Biochemist: The target is an Imm33-like domain-containing protein: MNERQRLICERYDLAPQAPEPMIALATGSLAQSPIYGTRVELPENGTISWFIHCGEHSTAVDFYQPLCTEHLLELLPEVIDYLYLPSGTRFIIDRDGHEDVWQDPE

The starting nanobody is: QVQLVESGGGLVQAGGSLRLSCVVSGSYSKSAAFGWYRQAPGKQRELVAAIDGSDGTYYVDSVKGRFTISKDNAKKTVYLQMNSLKPEDTADYFCNLIQVIGYLQSVWGQGTQVTVSS

Folding the sequences together gives this model.
């Protein structure tokens, strides 16, 4: 966990939770804005909690792809600072500095 | 539909090498990701290496530089080349497939035992 990741969790008074080594990303959406993230609760033996897309959401069966989390450094570096936010978190960010972070009710 | 079968485990001396294979039967997405996990007795299962559909890779720190994950799409096979093996690498090794096909699907193999003697 780097200092920026720690500061984001501190800003919202949330306990940090390490990301899994893999995430779900809608790679076809990367040119769009804003950037949306949702961290669901990890089921037993689950491997992915983060679902990230940009712009318009789609229900297409192939909208998301599983990716190694470190791959985000190349594909969507803007989300790196938010990856330690715990389960139940949603965020909306853009490339102009807008940031909206909240917890879903259970 | 999708099934994974691991092979290549066994007993090896410390410093030795093994190559694990995971043969996939059935159809899976081109974007599917694969992982090798291991579980030693009394410990939690840990991800050792992963490869995604865009050939991004992950290795846990304890195996970096010693283990290599690769895939052969024509043979529908995922490999783990394990070099410079240590007794601490002793575990059951499991292949895992992950894909998102309207829902997140995770499929596990039966595992293959690796024992590294000192």
């Amino acid at each position: 966990m780097n200092e920026r990741q720690r500061l984001i969790c501190e800003r919202y008074d949330l306990a940090p939770q390490a990301p899994e080594p893999m995430i779900a990303l809608a790679t076809g959406s990367l040119a769009q804005s804003p950037i949306y993230g949702t961290r669901v609760e990890l089921p037993e033996n689950g491997t992915i909690s983060w679902f990230i897309h940009c712009g318009e959401h789609s229900t297409a069966v192939d909208f998301y792809q599983p990716l190694c989390t470190e791959h985000l450094l190349e594909l969507l570096p803007e989300v790196i600072d938010y990856l330690y936010l715990p389960s139940g978190t949603r965020f909306i960010i853009d490339r102009d500095g807008h940031e909206d972070v909240w917890q879903d009710p259970e | 539909q999708v099934q994974l079968v691991e092979s290549g485990g066994g007993l090896v001396q410390a410093g030795g090498s093994l190559r694990l294979s995971c043969v996939v039967s059935g159809s899976y997405s081109k974007s599917a990701a694969f992982g090798w996990y291991r579980q030693a007795p009394g410990k939690q299962r840990e991800l050792v290496a992963a490869i995604d559909g865009s050939d991004g890779t992950y290795y846990v720190d304890s195996v970096k530089g010693r283990f290599t994950i690769s895939k052969d799409n024509a043979k529908k096979t995922v490999y783990l080349q394990m070099n410079s093996l240590k007794p601490e690498d002793t575990a059951d090794y499991f292949c895992n497939l992950i894909q998102v096909i309207g829902y997140l699907q995770s499929v596990w193999g039966q595992g293959t035992q690796v024992t590294v003697s000192s």

Structural biologist: Every structure and outcome here is a computed prediction, with no experimental confirmation.

Biochemist: Numbering sequentially along each chain, the first trial is S31→N in the binder's CDR1, where serine rests against target Q65. Does it reduce the predicted hold?

Structural biologist: No, the predicted hold is about the same. Asparagine, also small and polar, keeps that contact. The starting design remains the running best.

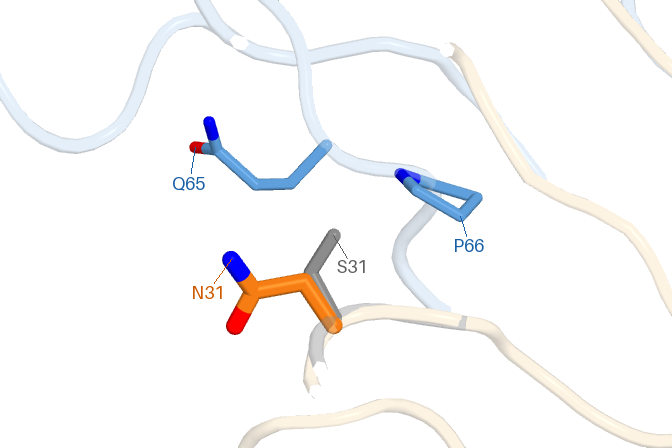
S31→N near target Q65 and P66, with the old side chain gray, the new one orange and target residues blue. Dashes in these pictures mark polar contacts in a single prediction; the discussion ignores those that don't recur across predictions.

Biochemist: Next is D52→V + N96→H + V100→T. In CDR2, D52 contacts target L67 and C68, hydrogen-bonding to C68's backbone and H71. In CDR3, N96 has no steady partner and V100 meets target Y64. Say whether this raises predicted binding.

Structural biologist: It doesn't; it lowers it sharply. H96 reaches target T47 and T100 bonds to Y64's backbone, but V52 only grazes the surface. Losing aspartate's hydrogen bonds may outweigh the gains.

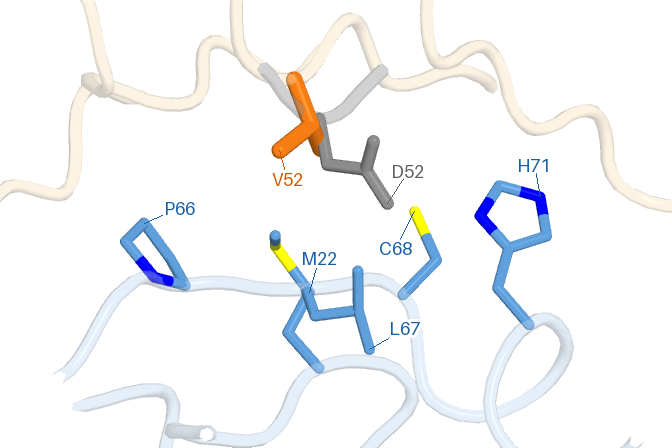
D52→V beside target L67, C68 and H71.

Biochemist: Take S31→H + D52→R + I98→L. Besides the contacts at 31 and 52, this involves CDR3's I98, nestled against target M22, I48 and P66. Is predicted binding stronger or weaker?

Structural biologist: Far weaker. The variant has no reliable placement, so contacts can't explain it. Arginine might suit aspartate's site poorly, but that is a guess.

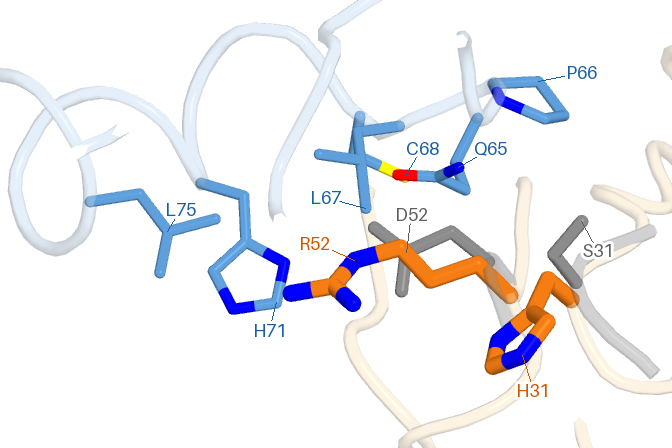
D52→R and S31→H, overlaid on the earlier design's pose, near target Q65, C68 and H71.

Biochemist: In G56→R + I98→V, the CDR2 glycine only brushes target C68 and H71, and I98 has those same nonpolar partners. Does predicted binding improve on the running best?

Structural biologist: Yes, it improves, and both substitutions carry forward. R56 lies against target H71, while V98 keeps I48 and P66. Binder T57's backbone bonds to H71 and W108 engages target N45 and T47, though D52 loses its hydrogen bonds. The broader contact may help, but neither substitution can take sole credit.

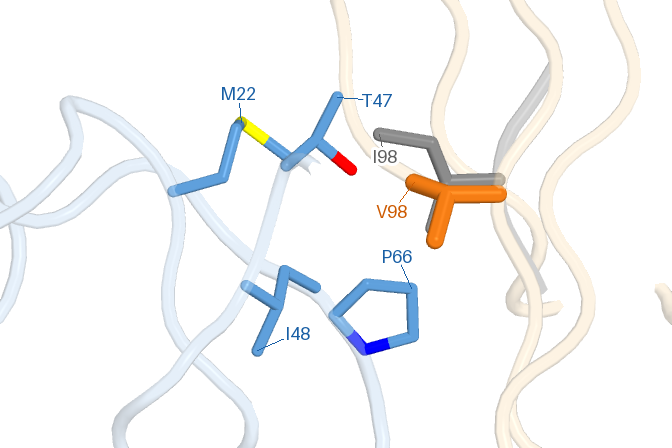
I98→V among target M22, I48 and P66.

Biochemist: Now A33→F + T57→I + I101→P. CDR1's A33 touches target P66, T57 has that backbone bond, and CDR3's I101 skims target V61. Does this undermine the running best's predicted binding?

Structural biologist: Yes, it does. F33 spreads over target M22 and P66 through C68, and I57 keeps the bond, but binder V98 loses I48 and V100 loses Y64. The bulky ring or rigid proline may displace CDR3.

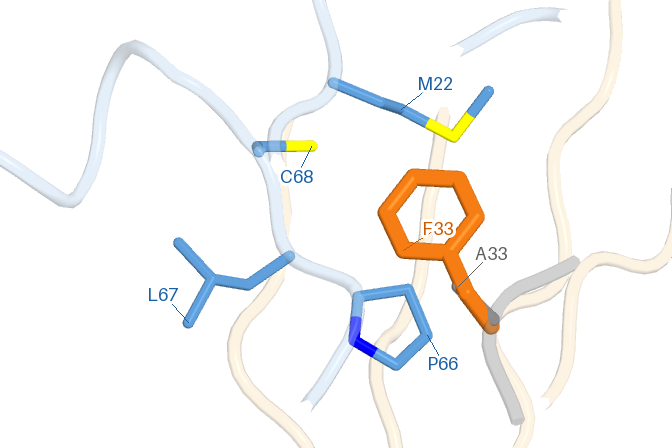
A33→F against target M22, P66, L67 and C68.

Biochemist: With A32→L + Y58→N, CDR1's alanine scarcely reaches target P66, while CDR2's tyrosine covers target C68 and E70. Would the variant be predicted to bind better or worse?

Structural biologist: Much worse. L32 remains marginal and N58 keeps tyrosine's partners, so the contacts explain little. Asparagine may cover them less well than a ring.

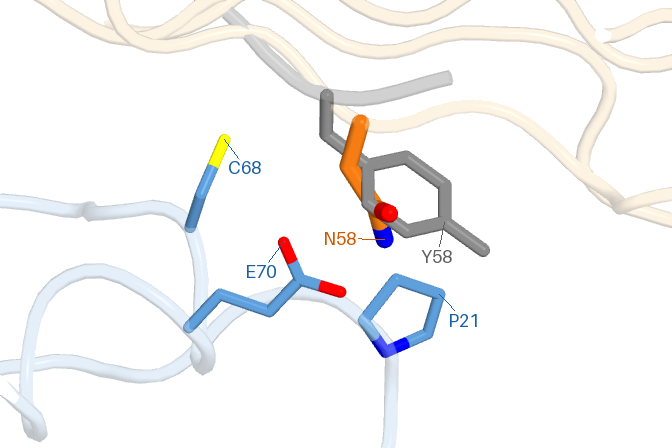
Y58→N near target C68 and E70.

Biochemist: Consider Y58→P + N96→G + G102→F. Y58 sits as before, N96 grazes target T47, and CDR3's G102 bonds backbone to backbone with target V61. Is the predicted hold reduced?

Structural biologist: Yes, greatly. P58 keeps only C68, neither G96 nor F102 has a steady partner, and binder V98 loses P66. Glycine may permit a backbone shape needed to reach V61, though all three substitutions could disturb the loops.

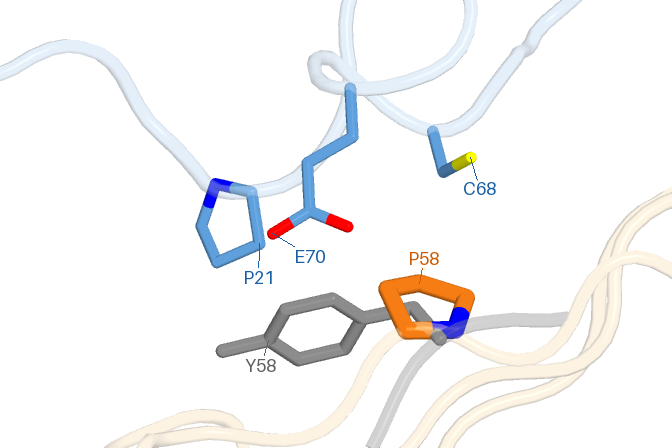
Y58→P near target C68 and E70.

Biochemist: Then V98→I + S106→R. V98 contacts target I48 and P66, and CDR3's S106 lightly touches target N45 and T47. Say whether predicted binding rises.

Structural biologist: It doesn't; it falls. I98 trades I48 for T47, which R106 also meets, while binder T57 and W108 lose their hydrogen bonds. The added bulk may shift the binder's seating.

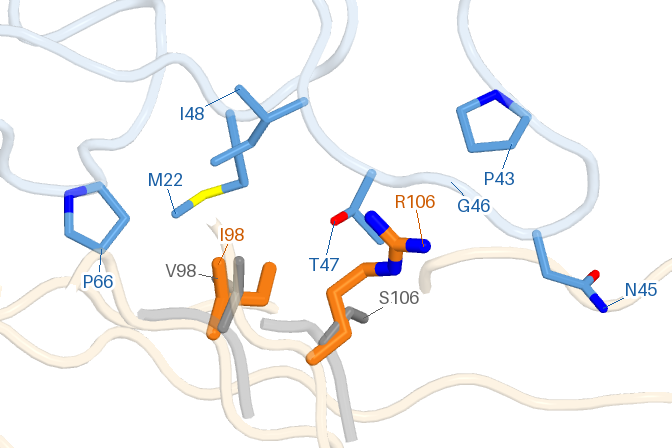
V98→I and S106→R around target N45, T47, I48 and P66.

Biochemist: In S31→Y + A50→K + L104→M, S31 now skims target Q65 and P66, CDR2's A50 skims target M22 and C68, and CDR3's L104 leans on target I48. Stronger or weaker in the prediction?

Structural biologist: Much weaker. Y31 reaches target D62 and Q65, K50 presses against M22 and C68, and M104 adds G46, but binder L47, T57 and V98 lose contacts. Lysine's charge against a nonpolar patch is one plausible cause.

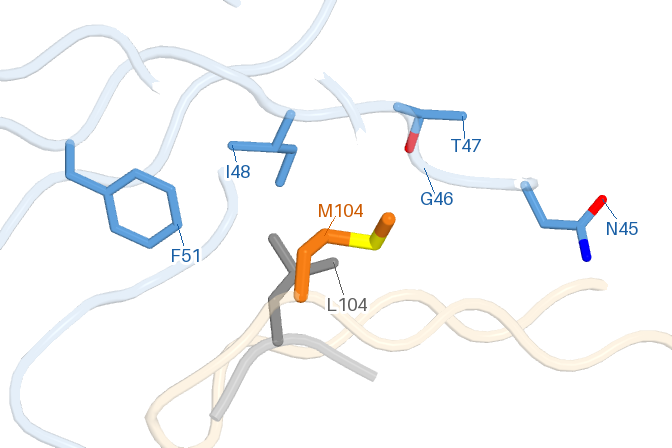
L104→M beside target G46, I48 and F51.

Biochemist: What about D52→E? In the running best, aspartate only grazes target P66, L67 and H71. Does predicted binding improve?

Structural biologist: Yes, it improves, and E52 is kept. Glutamate contacts L67 and C68 and hydrogen-bonds to C68's backbone and H71. Its extra methylene probably restores the reach aspartate lacked in this pose. Binder R56 also gains a salt bridge with target E74, and S106 a bond to T47.

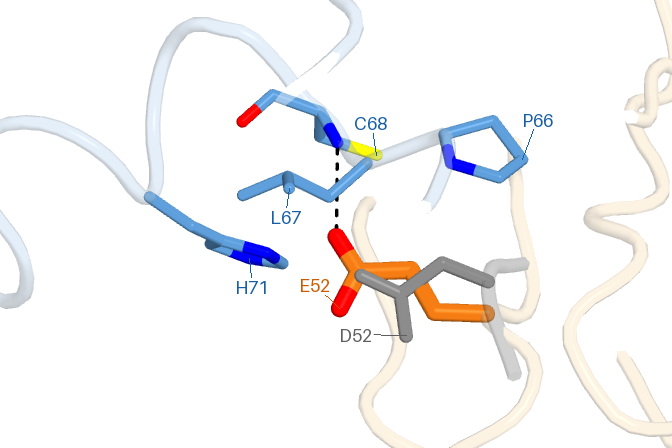
D52→E beside target L67, C68 and H71.

Biochemist: Next, V100→I + I101→V + S106→D. V100 contacts target Y64, I101 brushes V61, and S106 has that bond to T47. Does this undermine the predicted binding?

Structural biologist: No, it builds on it, and all three carry forward. I100 spans target A24, Y64 and P66, V101 settles against V61, and D106 meets G46 while bonding to T47's backbone and side chain. Fuller nonpolar contact and a carboxylate anchor could both contribute.

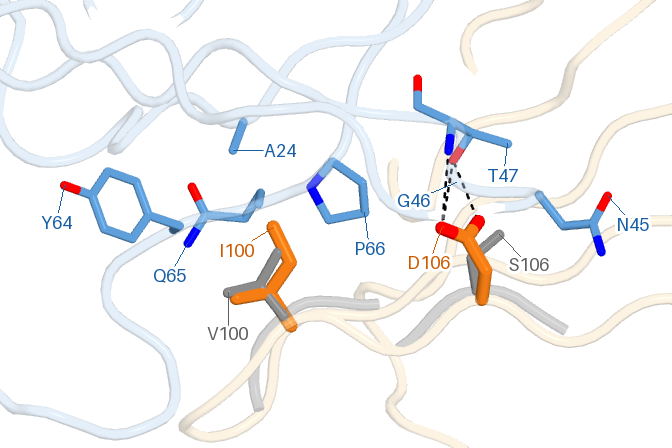
V100→I and S106→D with target A24, G46, T47, Y64 and P66.

Biochemist: E52→M + I100→H replaces the glutamate bonded to target C68 and H71 and the isoleucine on target A24, Y64 and P66. Better or worse predicted binding?

Structural biologist: Worse. M52 contacts target M22, L67 and C68 without those bonds. H100 keeps Y64 and bonds to V61's backbone, but loses A24 and P66. Each site seems to receive less suitable chemistry.

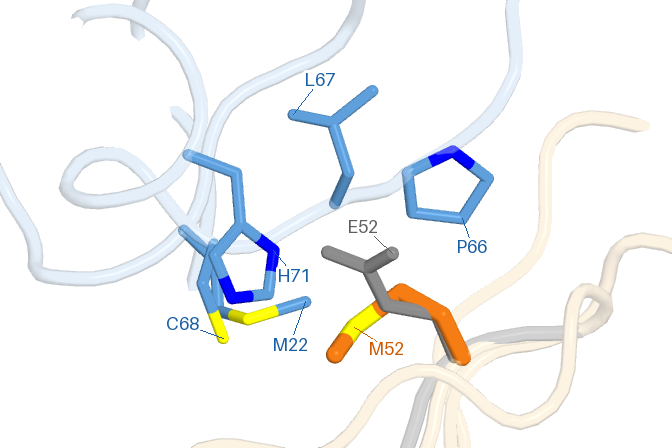
E52→M near target M22, L67, C68 and H71.

Biochemist: Does I100→R alone, on that same target patch of A24, Y64 and P66, reduce the predicted hold?

Structural biologist: Yes, the hold is reduced. Arginine merely skims target F51, V61 and Y64, and binder V101 and G102 both lose V61. A long, charged side chain probably cannot settle on this hydrophobic surface.

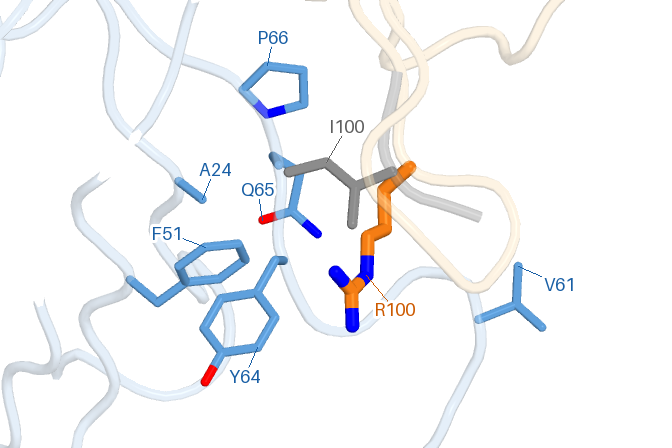
I100→R near target F51, V61 and Y64.

Biochemist: Y58→H changes the ring covering target C68 and E70. Say whether it raises predicted binding.

Structural biologist: It doesn't; predicted binding is flat, so Y58 stays. Histidine keeps both partners and hydrogen-bonds to E70, while binder R56 loses its bond to H71 and L47 loses M22. Another aromatic ring seems an adequate replacement.

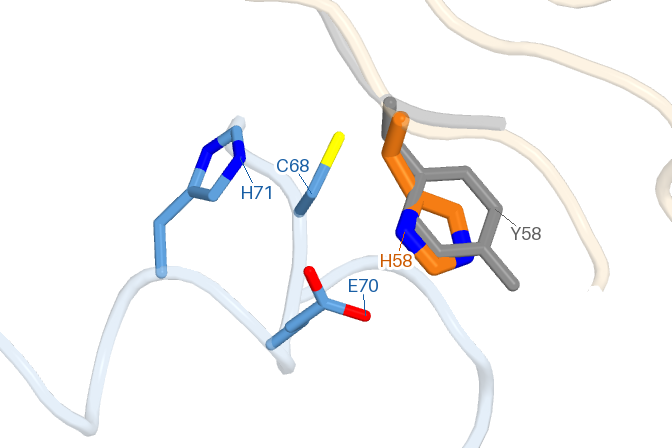
Y58→H beside target C68, E70 and H71.

Biochemist: For I100→L + V101→I, I100 lies on target A24, Y64 and P66, and V101 on V61. Is predicted binding stronger or weaker?

Structural biologist: Neither; about equal, so the running best stands. L100 adds target F51 and Q65, while I101 loosens from V61. Either the changes offset each other or both positions tolerate similar aliphatic residues.

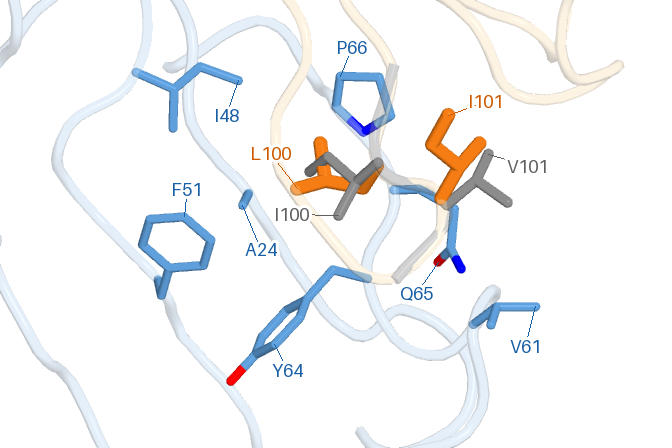
I100→L and V101→I among target A24, F51, V61, Y64 and P66.

Biochemist: Now E52→N + Y58→L + N96→L. E52 bonds to target C68 and H71, Y58 covers C68 and E70, and N96 grazes T47. Does predicted binding improve?

Structural biologist: No, it declines steeply. L58 keeps its partners and L96 contacts T47, but N52 loses both hydrogen bonds. Shorter and neutral, it probably cannot replace glutamate, though the leucines may share the blame.

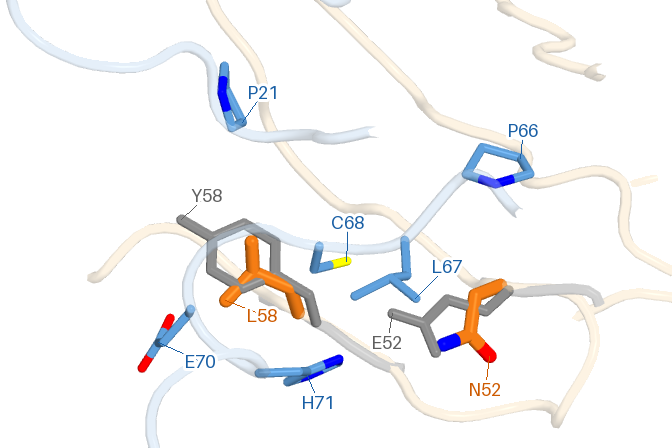
E52→N and Y58→L near target C68, E70 and H71.

Biochemist: In N96→R + D106→N, N96 grazes target T47, while D106 touches G46 and bonds to T47's backbone and side chain. Does this undermine predicted binding?

Structural biologist: Yes, severely. Both new residues bond to T47, but N106 trades T47's backbone for N45's, and binder V98 loses target I48 while L104 loses F51. Arginine's bulk or the missing carboxylate may unsettle CDR3.

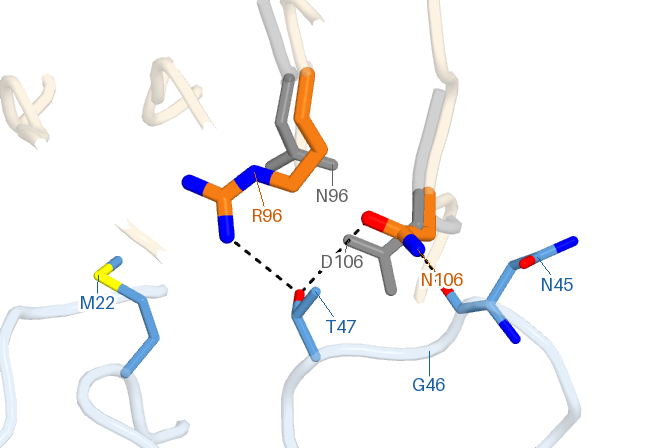
D106→N and N96→R around target N45, G46 and T47.

Biochemist: Take S31→T + R56→S. S31 brushes target Q65 and P66, while R56 lies against H71, bonds to it and forms a salt bridge with E74. Better or worse predicted binding?

Structural biologist: Neither; about the same, and neither substitution is kept. S56 loses those interactions, while T31 meets Q65 and binder Y37, E52 and I100 gain contacts. The salt bridge appears dispensable, unless these gains mask its loss.

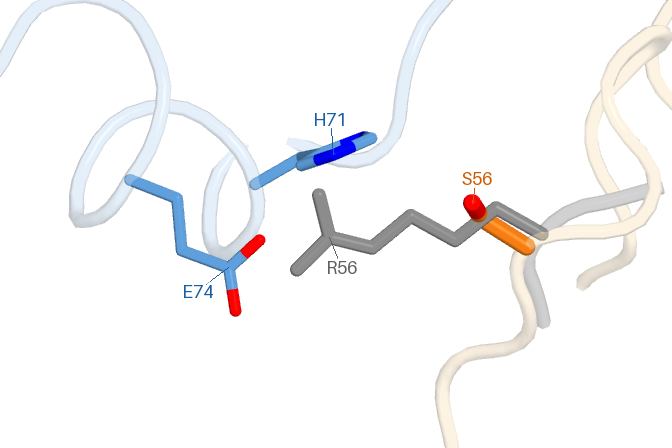
R56→S near target H71 and E74.

Biochemist: And S31→Y + R56→K, with S31 again brushing target Q65 and P66, and R56 engaging H71 and E74? Is the predicted hold reduced?

Structural biologist: No, it is essentially unaffected, so the running best stays. Lysine keeps the H71 contact and the salt bridge, and Y31 reaches target D62 and Q65. Tyrosine's tolerance here suggests the earlier drop with S31→Y owed more to A50→K or L104→M.

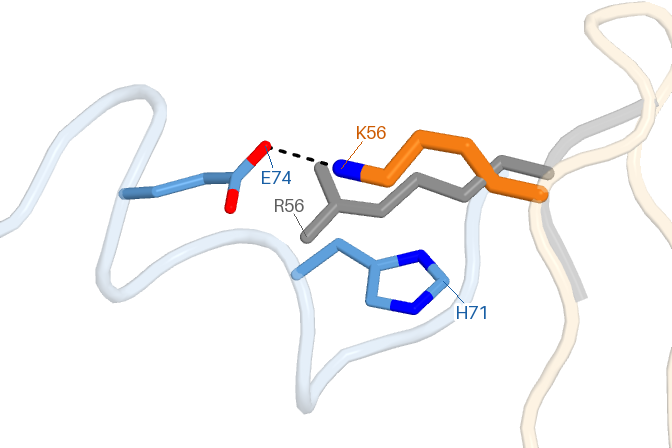
R56→K beside target H71 and E74.

Biochemist: Which design is best overall?

Structural biologist: The one carrying D52→E + G56→R + I98→V + V100→I + I101→V + S106→D. It is predicted to bind far better than the start, with a confidently modelled interface: QVQLVESGGGLVQAGGSLRLSCVVSGSYSKSAAFGWYRQAPGKQRELVAAIEGSDRTYYVDSVKGRFTISKDNAKKTVYLQMNSLKPEDTADYFCNLVQIVGYLQDVWGQGTQVTVSS

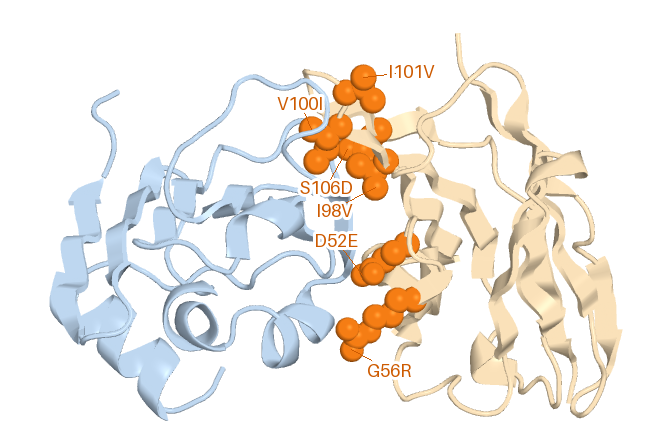
The final complex, with the target pale blue, the binder pale orange and side chains that differ from the start as orange spheres.

Biochemist: What does this target want from a binder?

Structural biologist: The predictions favor a hydrophobic CDR3 flanked by acidic anchors. Binder V98 meets target I48 and P66, isoleucine or leucine at 100 covers A24, Y64 and P66, and L104 meets I48 and F51. V101 and the backbone of G102 hold target V61. On one side, glutamate at 52 bonds to target C68's backbone and H71, the clearest gain from a single substitution. On the other, aspartate at 106 bonds to target T47, beside binder W108. An aromatic ring at 58 suits target C68 and E70, while binder positions 31 and 56 look permissive.

The predictions disfavor arginine at 100. Less certainly, because these came in combinations, they disfavor a nonacidic residue at 52, bulk at 33 or 50, losing the ring at 58, and replacing N96 or G102. Extra contacts offer little when they pull CDR3 off the target's hydrophobic patch.